The binder, a nanobody, covers a patch of dihydroneopterin aldolase from Alphaproteobacteria where loops, helices and strands meet, mixing hydrophobic side chains with charged ones.

Target sequence: MKIIKFQKKKSYNYKRKVFVRNLVLKISVGIHAFEKKKKQRVRFNIDIVLDPDVFPENNNLNSIVNYEAVIKNIRNITKKKHFPLLETLAEEIFLKLFREIKIKKIKLSIEKLDIIKNTSSVGIEIEKSKSNEYSKR

Starting nanobody: EVQLVESGGGLVQPGRSLTLSCAASGSISSINAMGWYRQAPGKQRELVAAIGSGSTYYADSVKGRFTISRDNAKNSIYLQMNSLRPEDTALYYCARINIIIGAADYWGQGTQVTVSS

Computed backbone of the complex, before any changes:
């Protein structure tokens, strides 16, 4: 008697991912009074999954999401104001990047490098999908 | 282990005031701040105000209207909400914040604030 094992056949979907590894910026972040006065080293890691059904429009190669645009956005956000928490900084980054219609999912890591002795870093990692904006409670 | 119990929510008219309270039990250390978050239906939870050692924070939407305060002897925090607007309608959560990581690590169950005519 043969045992028939049902396996779902994985289809190879077109998958585009843009990533930035270990971007270190000196930024104004944190709720301590001393953190308001002094910038600190913060490390960013970001993975962006693109919608496979969205193509560059009208031969405009500048409409392609790329790592330079991601880095520029992070630099601009971190220059604008002091963020009290890493999570509020993360939320601003998500809001900016999700305005791009071909972005489906972002995984973002933000780490303080200098805040705790004898650690390489402490921080947060958040993953969001566009559909999660309406997640039920 | 920390427990957070909010109180003071309710139904109020626009322009009126309300005070939320949060009693904390358990360990609150020097690496912790406390904060108020809110979540409106269909929206993500957002930080409204936070109080740490030597500083406070307010979201732009509530600056000048809301005041956070802390009573260390009672292990409690408060949110004074003045000039309430319909868009302030939300479930309000007290939270403990790890100020090193910059993220909340404990929440209460929430208290409803409804601002309606």
């Amino acid at each position: 008697m043969k045992i028939i094992k049902f396996q779902k056949k994985k289809s190879y979907n077109y998958k585009r991912k843009v990533f930035v590894r270990n971007l270190v910026l000196k930024i104004s972040v944190g709720i301590h009074a001393f953190e308001k006065k002094k910038k600190q080293r913060v490390r960013f890691n970001i993975d962006i999954v693109l919608d496979p059904d969205v193509f560059p429009e009208n031969n405009n190669l500048n409409s392609i999401v790329n790592y330079e645009a991601v880095i520029k956005n992070i630099r601009n956000i971190t220059k604008k104001k002091h963020f009290p928490l890493l999570e509020t900084l993360a939320e601003e980054i998500f809001l900016k990047l999700f305005r791009e219609i071909k972005i489906k999912k972002i995984k973002l890591s933000i780490e303080k490098l200098d805040i705790i002795k004898n650690t390489s870093s402490v921080g947060i990692e958040i993953e969001k999908s566009k559909s999660n904006e309406y997640s039920k409670r | 282990e920390v427990q957070l119990v909010e109180s003071g929510g309710g139904l109020v008219q626009p322009g009126r005031s309300l005070t939320l309270s949060c009693a904390a039990s358990g360990s609150i250390s020097s690496i912790n701040a406390m904060g108020w978050y809110r979540q409106a239906p269909g929206k993500q939870r957002e930080l409204v105000a936070a109080i740490g050692s030597g500083s406070t924070y307010y979201a732009d939407s509530v600056k000048g209207r809301f005041t956070i305060s802390r009573d260390n002897a009672k292990n409690s925090i408060y949110l004074q909400m003045n000039s309430l607007r319909p868009e302030d309608t939300a479930l309000y959560y007290c939270a403990r914040i790890n100020i090193i990581i910059g993220a909340a690590d404990y929440w209460g169950q929430g208290t409803q604030v409804t601002v309606s005519s």

All structures and effects here are judged from computed predictions of the interface, with nothing measured in a lab. Numbering is sequential along each chain and follows no antibody scheme. Every change is to the binder, and each variant is built on the baseline, the best design so far.

The first variant pairs G102Y with A103N in CDR3. Gly102 makes backbone-to-backbone hydrogen bonds with target Leu86 and Glu87, while Ala103 grazes target Glu87 and Ile124. The predicted effect on binding is strongly unfavorable. No reliable pose emerges. A tyrosine may crowd the paired backbones, though either change could be responsible.

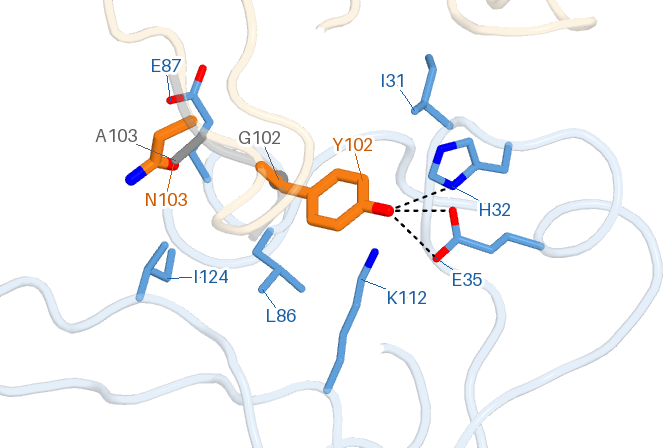
G102Y and A103N near target Leu86, Glu87 and Ile124, with old side chains gray, new ones orange and target residues blue. Dashes in these pictures mark polar contacts in a single prediction; the description keeps to bonds found in a majority of the models.

A33L enlarges a CDR1 alanine that rests against target Ile31. With it, the binder's modelled hold loosens. The binder cannot be placed confidently, and there may be too little room here for leucine.

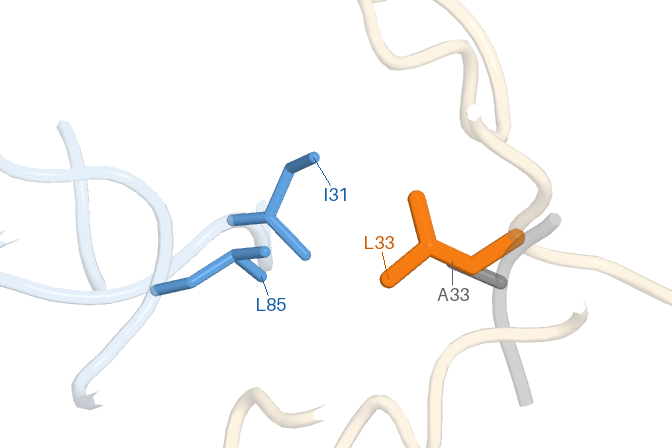
A33L beside target Ile31 and Leu85.

Y57L replaces a CDR2 tyrosine lying against target Pro84, and A103R replaces the alanine that brushes target Glu87 and Ile124. With both in place, predicted binding is far weaker than for the baseline. The pose is uncertain, leaving both the lost ring and the bulky arginine as possible causes.

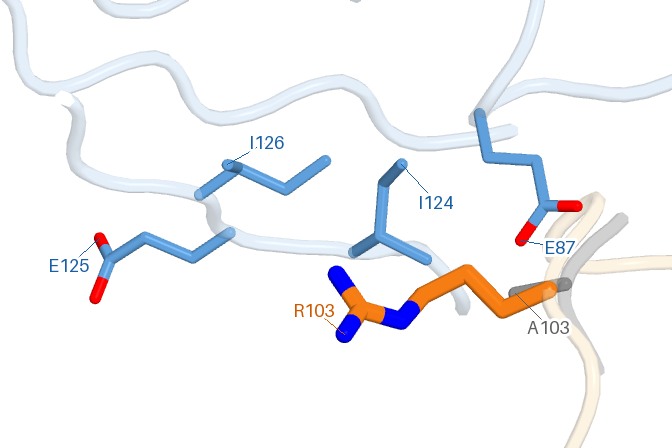
A103R laid onto the earlier design's pose, near target Glu87, Ile124 and Glu125.

I101S puts a small polar residue in CDR3 where isoleucine covers target Gly123. The prediction is unfavorable. No dependable pose results, but serine probably cannot cover the strand surface that a glycine leaves exposed.

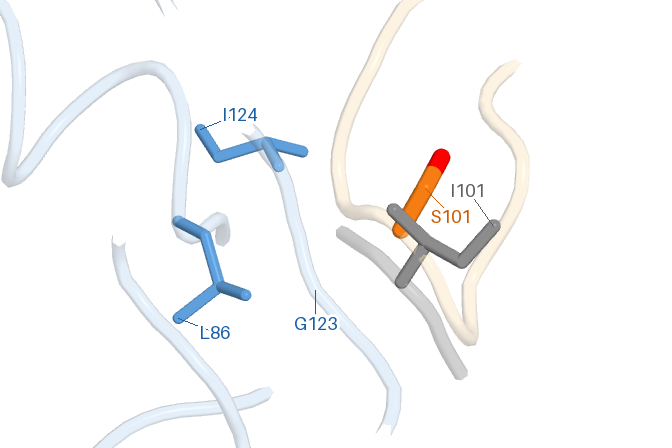
I101S near target Leu86, Gly123 and Ile124.

Y57L and G102D together alter the ring on target Pro84 and the glycine bonded to target Leu86 and Glu87. The binder's computed hold loosens. Without a trustworthy pose, contacts cannot explain the loss or assign it to either change.

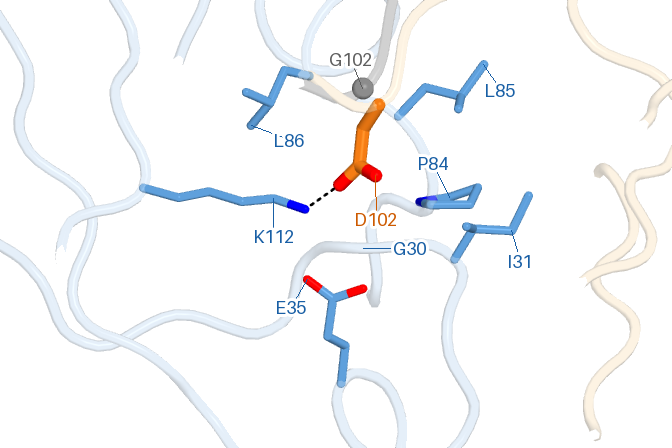
G102D among target Glu35, Leu85, Leu86 and Lys112.

I99P changes a CDR3 isoleucine that touches target Ile31 and His32 and hydrogen-bonds through its backbone to target Lys112. With proline in place, predicted binding is stronger than for the baseline, and the change is carried forward. Pro99 gives up the contact with target Ile31 but keeps the others. Its ring restricts the backbone, which may hold the loop in a shape that suits the site.

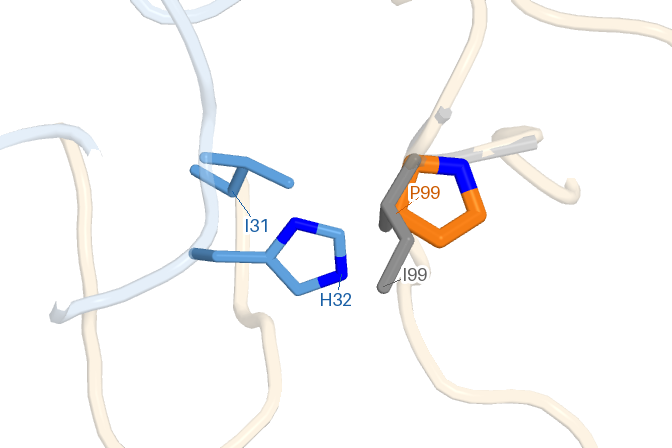
I99P beside target Ile31 and His32.

Y57W enlarges the aromatic side chain on target Pro84. It has essentially no predicted effect, and the baseline keeps tyrosine. Trp57 rests on the same proline, while binder Ser53 gains contact with target His32 and binder Ala103 loses it with target Glu87. The larger ring seems to add little.

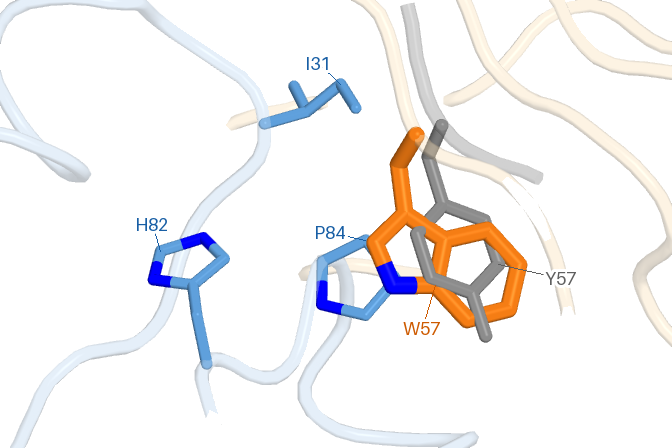
Y57W near target Ile31, His82 and Pro84.

I97P replaces the isoleucine early in CDR3 that leans on target Leu85. With it, the modelled hold loosens sharply. The prediction settles on no clear pose. Proline has a shorter reach and no backbone NH, so it may both lose the hydrophobic contact and distort the base of the loop.

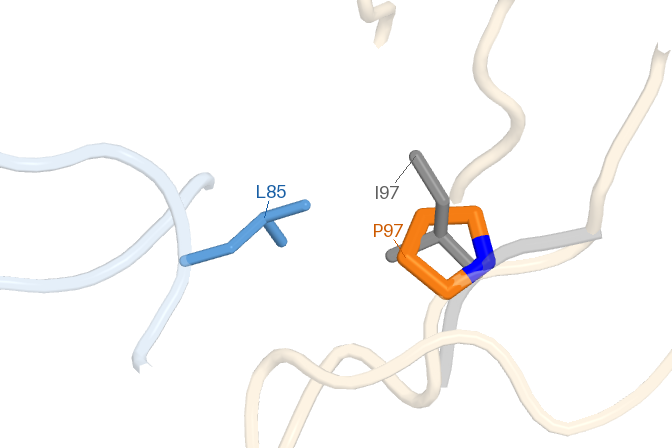
I97P beside target Leu85.

G54V and G102I give branched side chains to two glycines, one in CDR2 that skims target Ala33 and the other bonded to target Leu86 and Glu87. Binding is expected to be far weaker than for the baseline. The binder's placement is unresolved. Either site may need glycine's small size or backbone freedom.

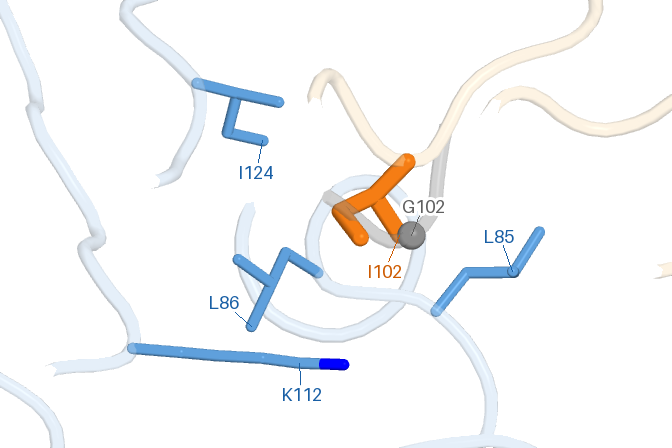
G102I among target Leu85, Leu86, Lys112 and Ile124.

N32Y changes a CDR1 residue with no consistent target contact, while P99I reverts the proline that meets target His32 and Lys112. The computed effect is unfavorable. Tyr32 finds no steady partner, and Ile99 regains target Ile31. However, binder Ile101 loses contact with target Val122 and Gly123, and binder Gln44 loses a hydrogen bond to target Tyr134. This fits proline positioning the loop, although N32Y may contribute.

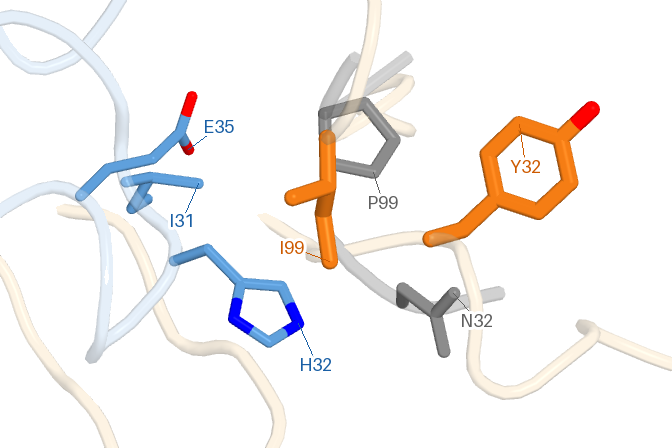
P99I and N32Y with target Ile31, His32 and Glu35.

I100Y replaces a CDR3 isoleucine that lies against target Ile115 and Ile116, its backbone bonded to target Lys112. With it, the predicted hold tightens, and this variant becomes the baseline. Tyr100 keeps the bond and the contact with target Ile116, and trades target Ile115 for His32. Elsewhere, binder Asp60 gains a salt bridge to target Lys81, and binder Gln44 loses its bond to target Tyr134. Reaching the histidine plausibly helps, as may the salt bridge.

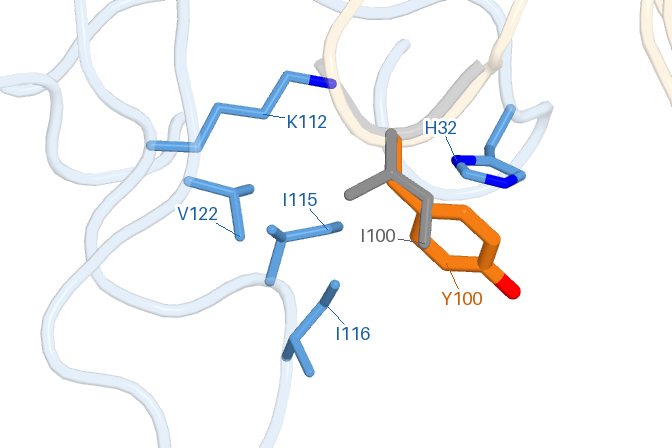
I100Y among target His32, Lys112, Ile115 and Ile116.

P99L swaps out the proline that touches target His32 and bonds to target Lys112. With leucine in place, modelled binding is far weaker than for the baseline. Leu99 touches target Ile31 and His32, but its backbone hydrogen bond is gone, as is the salt bridge from binder Asp60. Backbone geometry appears to matter more here than added hydrophobic contact.

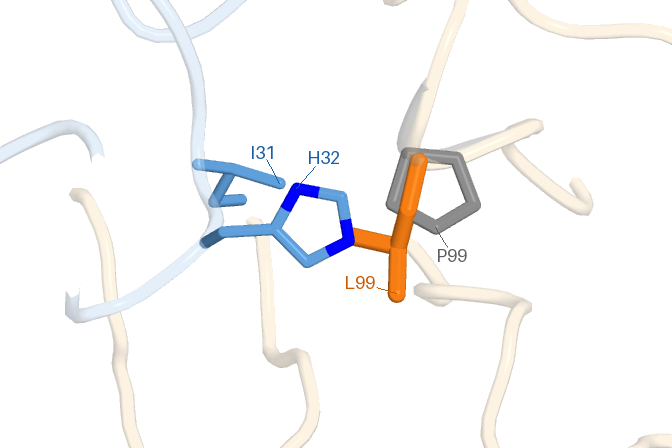
P99L beside target Ile31 and His32.

I97L and Y100L replace the isoleucine on target Leu85 and the tyrosine that meets target His32, Lys112 and Ile116. The pair is predicted to be unfavorable. Leu97 still reaches target Leu85, whereas Leu100 retains only target Ile116. Binder Asp60 loses its salt bridge, though binder Ser53 now touches and hydrogen-bonds to target His32. The losses at position 100 are a likely cause, but neither change is tested alone.

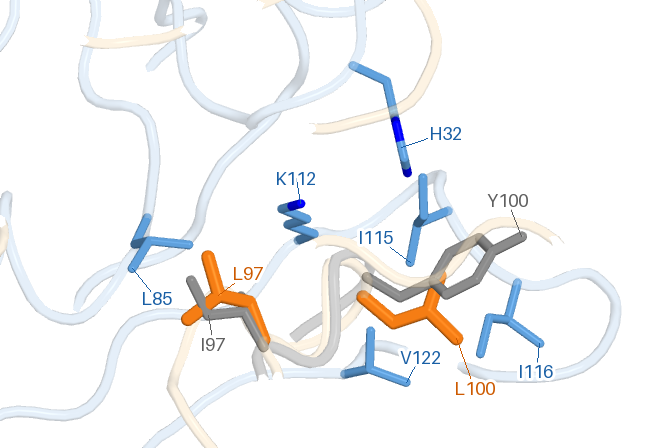
Y100L and I97L with target His32, Leu85, Lys112 and Ile116.

G102D, now on its own, adds a charged side chain where glycine pairs with the backbone of target Leu86 and Glu87. The computed hold loosens. Asp102 keeps those bonds, touches target Gly30, Leu85 and Leu86, bonds to the backbone of target Ile31 and forms a salt bridge with target Lys112. It also sits near the negative charge of target Glu35, and binder Thr56 loses its bond to target Lys36. Repulsion and the cost of burying a carboxylate may outweigh the new contacts.

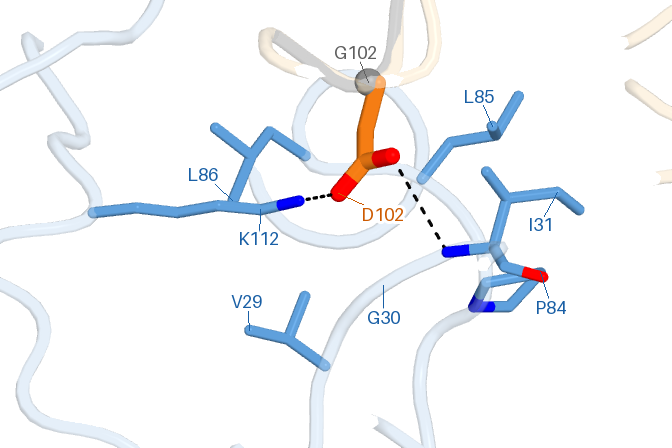
G102D among target Gly30, Ile31, Leu85, Leu86 and Lys112.

Y100D and I101V change the tyrosine against target His32 and Ile116 and the isoleucine over target Gly123. With both in place, predicted binding is stronger than for the baseline, and both are kept. Asp100 hydrogen-bonds to target His32, retains the backbone bond to target Lys112 and touches target Ile115 and Ile116. Val101 still covers target Gly123, while binder Asp60 loses its salt bridge. The new bond to histidine may explain the gain, but the two changes cannot be separated.

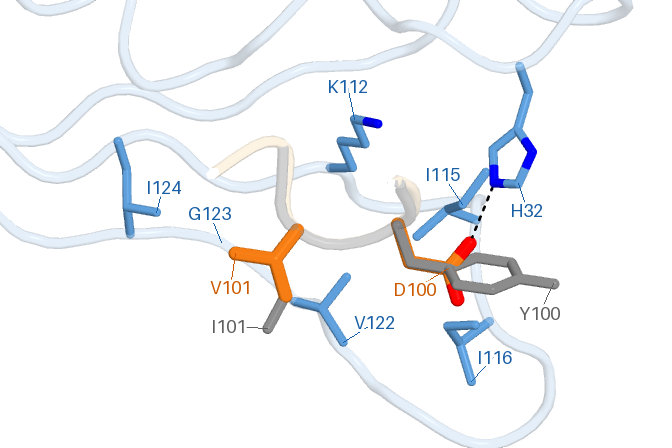
Y100D and I101V with target His32, Lys112, Ile115, Ile116 and Gly123.

The best design overall carries I99P, I100D and I101V relative to the start. Its predicted binding is far better than the starting nanobody's, and its interface is modelled with moderate confidence.

Final nanobody: EVQLVESGGGLVQPGRSLTLSCAASGSISSINAMGWYRQAPGKQRELVAAIGSGSTYYADSVKGRFTISRDNAKNSIYLQMNSLRPEDTALYYCARINPDVGAADYWGQGTQVTVSS

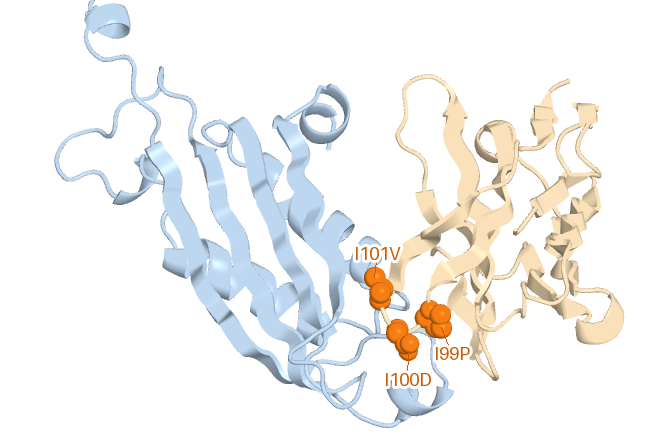
The whole final complex, with the target pale blue, the binder pale orange and side chains that differ from the start as orange spheres.

Against this target, the predictions favor a CDR3 anchored through its backbone, with binder positions 99 and 100 bonding to target Lys112, Gly102 to target Leu86 and Glu87, and Ala104 to target Glu87. Around it, framework Tyr37, Gln44 and Leu47 meet target Glu87, Lys128 and Leu85 respectively, while CDR2 Ser55 and Thr56 bond to target Ile31 and Lys36.

The favored binder side chains are isoleucine at 97, proline at 99, one that reaches target His32 at 100 (tyrosine, or aspartate alongside Val101), and a branched hydrophobic one at 101. Tyrosine and tryptophan serve about equally at 57. The predictions disfavor leucine at 33 or 99, proline at 97, serine at 101 and aspartate at 102. Larger residues at 54 and 103 appear only in paired changes, so the case against them is less certain. Every variant that replaces Gly102 is predicted to bind worse, even the one that adds contacts, which argues for keeping that glycine.